Target, a C2 domain-containing protein from jawed vertebrates: MSGNSCQQWVPTHVLVTVLRGRGLQGKSKQGTSDAYAIIQLGKEKYSTGVAEKTTEPEWGEECTFELQPDALESGRLVLTVMHRGLVVQDVFLGQAVIQLGEVFHQSRCLKNHPLGENVDAHFF

Starting binder, a nanobody: QVQLVESGGGLVQAGASLRLSCAASGSISDSTNGIMGWYRQAPGKQRELVAAILVKLGIPNYADSVKGRFTISRDRAKNMVYLQMNSLKPEDTAVYYCNFFYWENLKRHISWGQGTQVTVSS

Predicted structure:
């Protein structure tokens, strides 16, 4: 059976690139936010730096998560965007949840399939 | 843009070994993250990923069909990636391609080499 070798690759890590945010709500009186993103897979968490005074942050930051044995069955990559507060608590701006199994199936067969222009996940 | 050149292919008998090399030209900074890999394509078949290495962490991964026989490694100082192929079988016959997937300046880049032929006779 020669046609479907992409099903024999077992990933051990996922390389996540947090490129940008778009259309964020402005929390300052100038109509902008000081935005950062938190990327979480299970217990592992990565936070970007703060992109100041923008509703269109461009982070361009990369992190690598180790995949647990059940990651493709039940793993969820949670991306949370926050506004950094100066005196008060940070403010939630939005969240996306990505099922790794669905993304992996497409990426493995389509090789390096991005999650659109805002976040990229590359299984290893 | 990173350019890749493969070498080390040839004709060998089953059971033999070959070492493929992939020379990367251009600048690959210590901060560049990405995946370097070896793919192969036999006549009439789809190109398949055989082995890959995370550039920053140096961690390898392999297709099931080559585990225990092939080893990918990287010489960071020389910008080289190697594929040591042991216990070669006729079904390993293919054109082998080096590839590098990476992000730079918020843009996705994919570089491919031109390929090197490996032929394993019984």

The site is a patch of target strands and nearby loops, running from Trp9 and Phe124 across Leu15 and Thr17 to Glu62 and Asp120. Each chain is numbered sequentially, without antibody conventions, and every mutation is in the binder. All structures and binding outcomes here are computed, not measured.

## Mutant 1

Q: Asn61, in CDR2, touches target Trp9 and Phe124 and hydrogen-bonds to the backbone of Val10 and Phe124. Does Asn61Leu reduce predicted affinity?

A: Yes, greatly, and no reliable pose emerges. Leucine is similar in size but lacks the amide, so the lost hydrogen bonds are the likely cause.

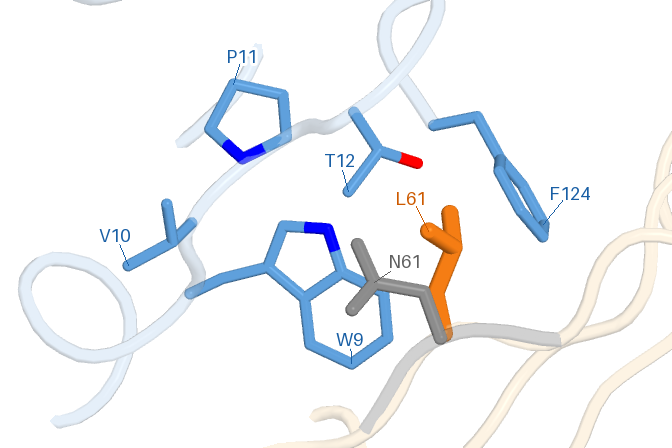
Asn61Leu overlaid on the earlier pose near target Trp9, Val10 and Phe124, with the old side chain gray, the new orange and target residues blue. Each close-up shows one of several predicted models, with close polar atoms joined by dashes; the discussion ignores those that don't recur across predictions.

## Mutant 2

Q: In CDR2, Ile53 grazes target Phe124, while Leu54 rests against His13 and Phe124. True or false: with Ile53Leu/Leu54Ile, predicted binding falls below that of the working design, still the starting sequence.

A: True, far below, with no dependable placement. Altered branching may disturb the loop, but neither mutation can be blamed individually.

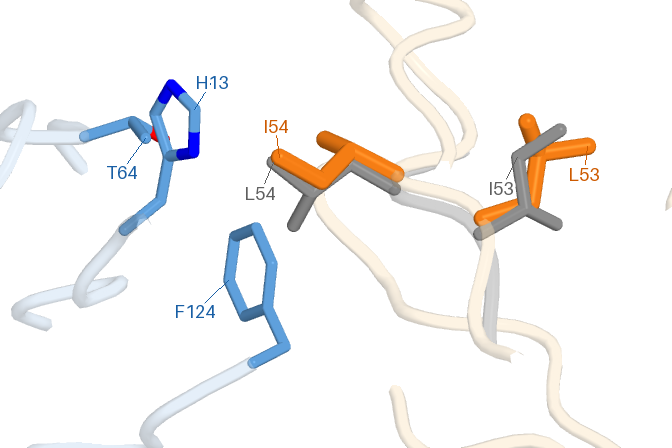
Ile53Leu/Leu54Ile near target His13, Thr64 and Phe124.

## Mutant 3

Q: Suppose Asn61Met replaces the amide that bonds to the target backbone at Val10 and Phe124. What happens to binding?

A: It is predicted to weaken sharply, and the pose is uncertain. Methionine is flexible but, like leucine, cannot supply the amide's hydrogen bonds.

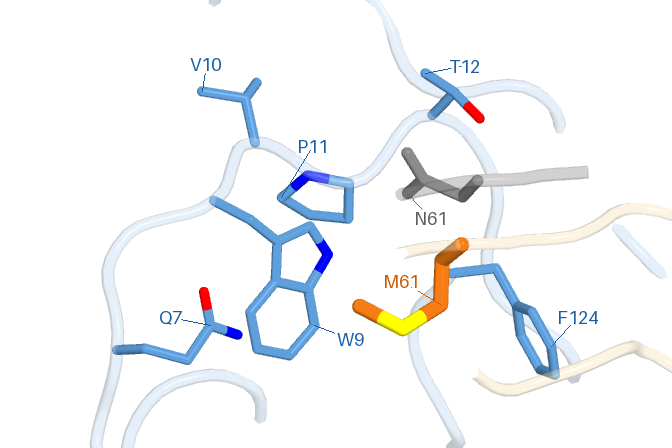
Asn61Met near target Trp9, Val10 and Phe124.

## Mutant 4

Q: Pro60 only brushes target Phe124, beside Asn61 and its backbone bonds. Does Pro60Gly/Asn61Ile retain less predicted affinity than the working design?

A: Yes, less, again without a trustworthy pose. Another nonpolar residue at 61 fits the pattern, although glycine may also loosen the loop.

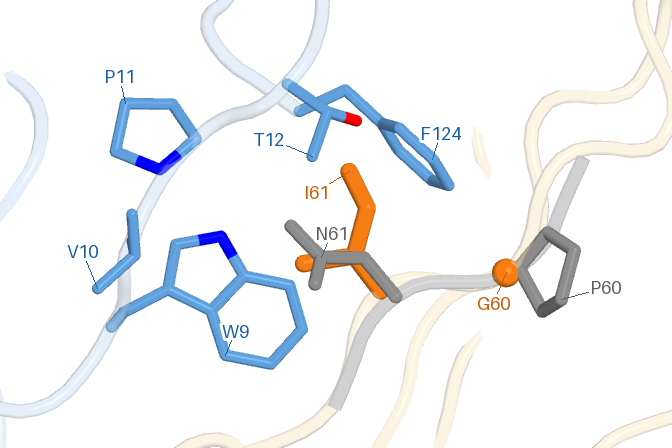
Pro60Gly/Asn61Ile overlaid on the earlier pose near target Trp9, Val10 and Phe124.

## Mutant 5

Q: Leu54 meets target His13 and Phe124. Trp103, in CDR3, lies against Thr17, Leu19 and Asp120, hydrogen-bonding to Thr17 and Asp120. Does Leu54Ile/Trp103Tyr reduce predicted affinity?

A: No, it raises it, and this becomes the working design. In a shifted pose, Ile54 meets target Leu15 and Phe124, while Tyr103 keeps tryptophan's neighbors and the Asp120 bond. The smaller polar ring may fit better, though the mutations share the credit. Leu54Ile evidently is not harmful in every context.

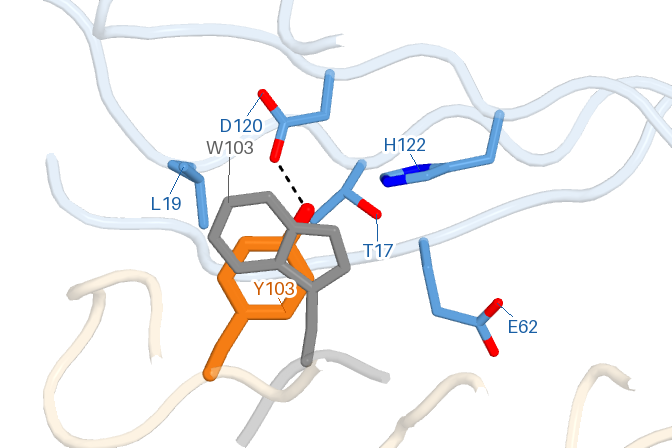
Trp103Tyr near target Thr17, Leu19 and Asp120.

## Mutant 6

Q: Lys56, in CDR2, skims target Glu62, and Tyr103 hydrogen-bonds to Asp120. True or false: Lys56Arg/Tyr103Phe is predicted to bind less well than the working design.

A: True, much less well. The pose shifts, and Arg56 remains marginal. Phe103 keeps target Thr17 and Leu19 but loses Asp120, making the missing hydroxyl the likelier, though unproven, cause.

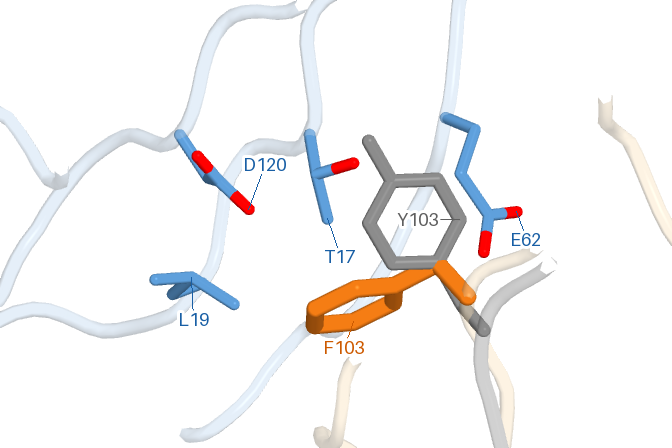
Tyr103Phe near target Thr17, Leu19 and Asp120, with the old binder overlaid on the new pose.

## Mutant 7

Q: Phe101, in CDR3, leans on target His122. Suppose Phe101Ile is introduced. What happens to binding?

A: It would probably weaken. Ile101 still reaches His122, but the pose shifts and binder Arg108 loses its salt bridge to target Asp120. The flat ring may help position CDR3.

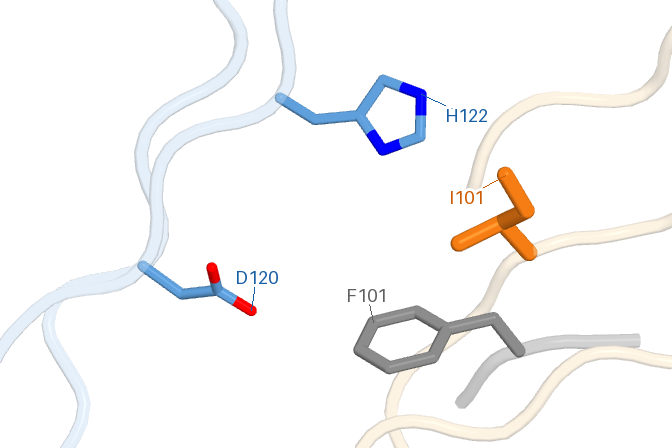
Phe101Ile near target Asp120 and His122.

## Mutant 8

Q: Tyr103 contacts target Thr17 and Leu19 and bonds to Asp120. Does Tyr103Ser retain less predicted affinity than the working design?

A: Yes, far less, with no credible pose. Serine keeps a hydroxyl but presumably lacks the reach and packing surface of a ring.

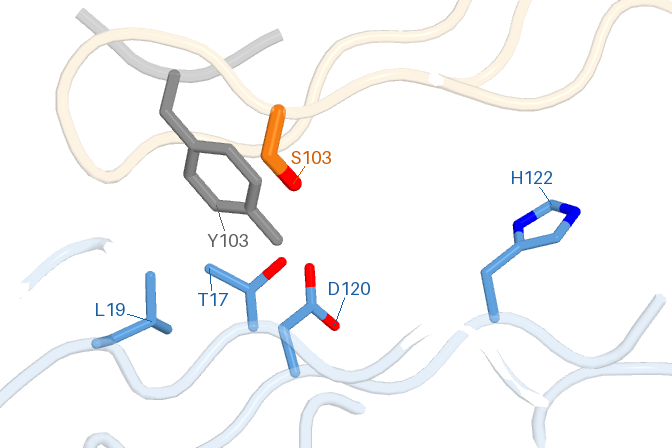
Tyr103Ser near target Thr17, Leu19 and Asp120.

## Mutant 9

Q: In CDR2, Leu57 touches target Thr64, and Ile59 touches His13 and Phe124. Does Leu57Val/Ile59Thr reduce predicted affinity?

A: Yes, severely, leaving the placement unresolved. Both mutations remove nonpolar surface, which may leave this patch underfilled.

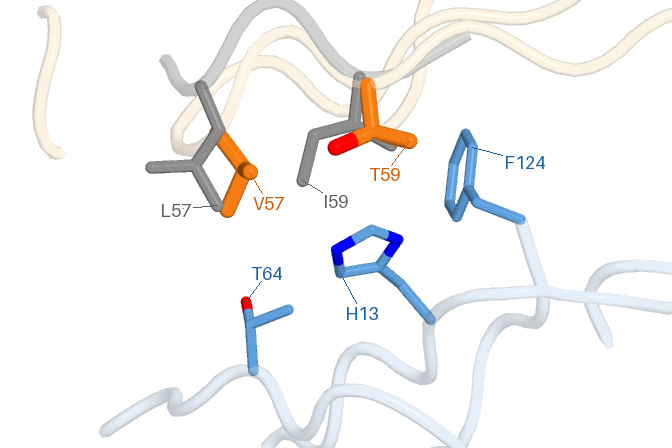
Leu57Val/Ile59Thr overlaid on the earlier pose near target His13, Thr64 and Phe124.

## Mutant 10

Q: Ile59 sits against target His13 and Phe124. True or false: Ile59Trp is predicted to bind less well than the working design.

A: True, by a wide margin, and no convincing pose appears. Tryptophan is probably too bulky for this space.

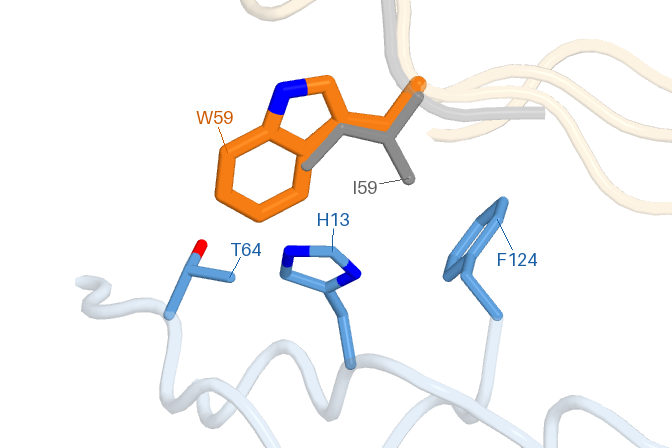
Ile59Trp overlaid on the earlier pose near target His13, Thr64 and Phe124.

## Mutant 11

Q: Binder Arg108, in CDR3, forms a salt bridge with target Asp120 and bonds to the backbone of Gly116 and Glu117, but lies near the like-charged Arg20. Suppose Arg108Tyr is introduced. What happens to binding?

A: It is expected to weaken greatly, and the pose is unreliable. Losing arginine's charge and hydrogen bonds apparently outweighs any relief from repulsion.

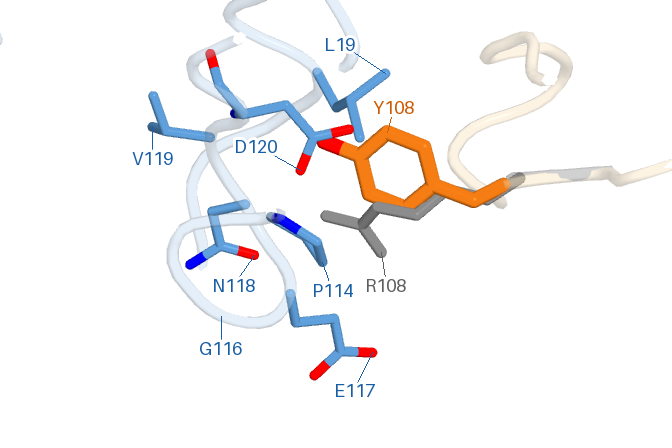
Arg108Tyr overlaid on the earlier pose near target Gly116, Glu117 and Asp120.

## Mutant 12

Q: Asn33, in CDR1, touches and hydrogen-bonds to target Glu62. Does Asn33Met retain less predicted affinity than the working design?

A: No, it holds more, and Met33 is carried forward. It spreads across target Thr17, Gly60, Glu61 and Glu62, while a pose shift returns binder Leu49 and Ala52 to target Trp9. Broader packing seems to be worth more than the hydrogen bond.

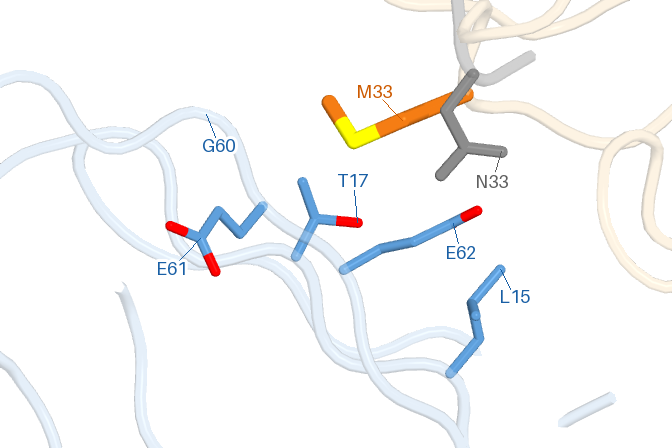
Asn33Met near target Thr17, Gly60, Glu61 and Glu62.

## Mutant 13

Q: Ile35, in CDR1, nestles among target Leu15, Leu110, His122 and Phe124. Leu106, in CDR3, touches Glu58 and bonds through its backbone to Arg20. Does Ile35Ser/Leu106Arg reduce predicted affinity?

A: Yes, heavily. In a different pose, Ser35 only grazes target Phe124, while Arg106 engages His113 and Asp120. These new polar contacts apparently cannot replace the lost packing, though either mutation could be responsible.

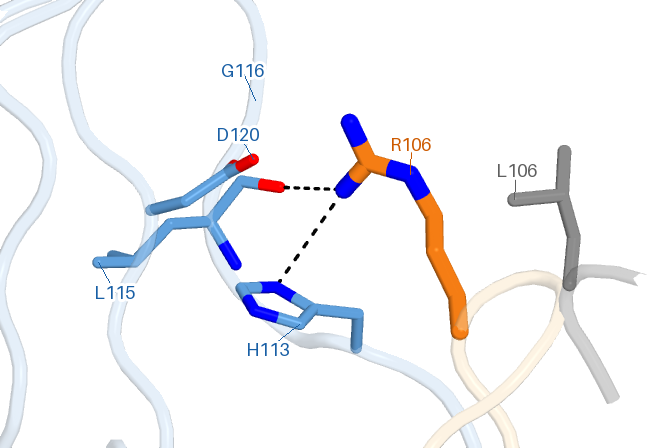
Leu106Arg near target His113 and Asp120, with the old binder overlaid on the new pose.

## Mutant 14

Q: Binder Arg108 pairs with target Asp120 and the Glu117 backbone, still close to Arg20. True or false: Arg108Glu is predicted to bind less well than the working design.

A: True, far less well. Glu108 forms a salt bridge with the target's own Arg108 but gives up Asp120, and binder Met33 loses much of its packing. As with tyrosine, removing the positive charge beside an acidic patch is the likely problem.

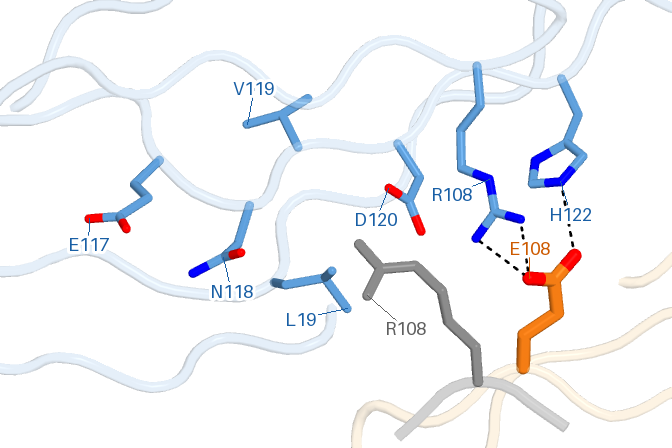
Binder Arg108Glu near target Arg108, Glu117 and Asp120.

## Mutant 15

Q: Met33 covers target Thr17 and Gly60 through Glu62, and Phe101 meets Asn112 and His122. Suppose Met33Arg/Phe101Leu is introduced. What happens to binding?

A: It is predicted to weaken greatly. Arg33 keeps only Glu62, and Leu101 only His122. Lost packing at either position could explain this, and an opposite charge near the glutamates does not rescue it.

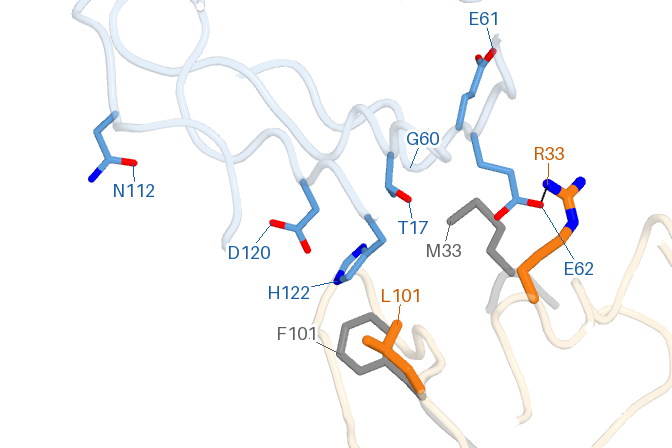
Met33Arg/Phe101Leu near target Thr17, Glu62, Asn112 and His122.

## Mutant 16

Q: Pro60, in CDR2, makes only glancing contact with target Phe124. Does Pro60Thr retain less predicted affinity than the working design?

A: No, it holds more, and Thr60 is kept. Threonine is just as peripheral, so its own contacts do not explain the gain. Binder Ile59 regains target Phe124 and framework Ser65 bonds to Gln8, perhaps because removing proline lets the backbone settle.

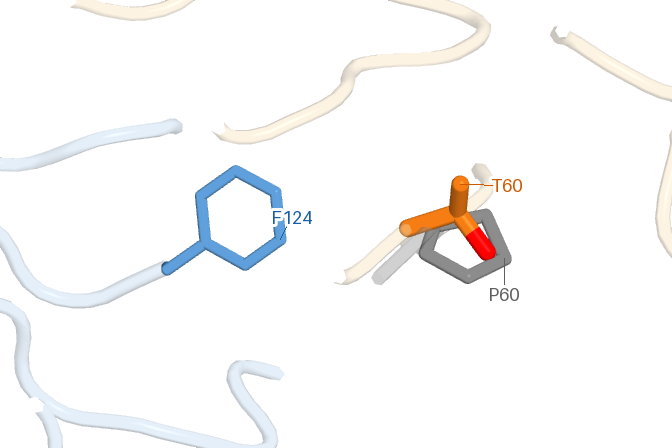
Pro60Thr near target Phe124.

## Mutant 17

Q: Gly34, in CDR1, just skims target Glu62. Does Gly34Tyr reduce predicted affinity?

A: Yes, greatly. Tyr34 finds no lasting partner, and neighboring Met33 loses target Thr17, Gly60 and Glu61. Glycine may permit the loop shape that positions methionine.

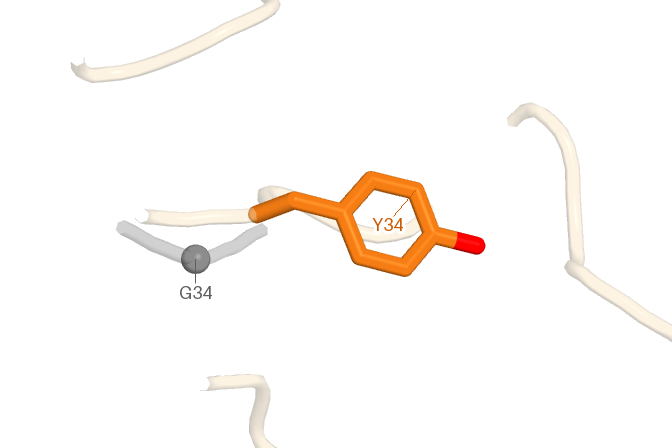
Gly34Tyr with the old binder overlaid on the new pose and no target residue close enough to draw.

## Mutant 18

Q: Ala52, in CDR2, fits against target Trp9 and Phe124, and Thr60 brushes Phe124. True or false: Ala52Ile/Thr60Glu is predicted to bind less well than the working design.

A: True, much less well. Ile52 keeps only Phe124, Glu60 makes no stable contact, and binder Ile35, Leu57 and Ile59 each lose packing. Crowding at 52 is plausible, but the new charge at 60 may contribute.

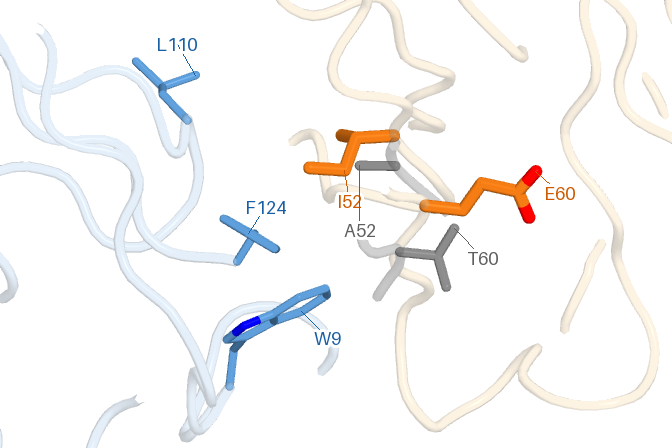
Ala52Ile/Thr60Glu near target Trp9, Leu110 and Phe124.

## The resulting design

The best design is mutant 16, carrying Asn33Met/Leu54Ile/Pro60Thr/Trp103Tyr. It is predicted to bind far better than the start, with a confidently modelled interface.

Final sequence: QVQLVESGGGLVQAGASLRLSCAASGSISDSTMGIMGWYRQAPGKQRELVAAIIVKLGITNYADSVKGRFTISRDRAKNMVYLQMNSLKPEDTAVYYCNFFYYENLKRHISWGQGTQVTVSS

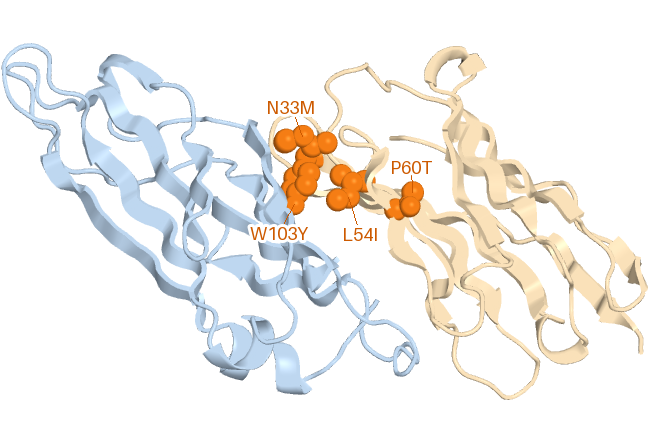
The final complex, with the target pale blue, the binder pale orange and side chains that differ from the start shown as orange spheres.

## What this target wants

Around target Trp9, His13, Leu15 and Phe124, the predictions favor closely fitted nonpolar binder residues: Ile35, a small Ala52, Ile54 and Ile59, with Leu57 against Thr64. Of these, only position 59 was varied alone. Among them, Asn61 supplies an amide for the target's exposed backbone.

Near target Asp120, they favor Tyr103, combining a ring with a hydrogen-bond donor, and a positive Arg108, with aromatic Phe101 against His122. Flexible Met33 suits the surface from Thr17 to Glu62. Gly34 and Thr60 seem to act through loop shape.

The predictions argue against nonpolar replacements at 61, bulk at 34 or 59, a short side chain at 103, and loss of the positive charge at 108. A new salt bridge is no assurance of better predicted binding when established contacts are lost with it.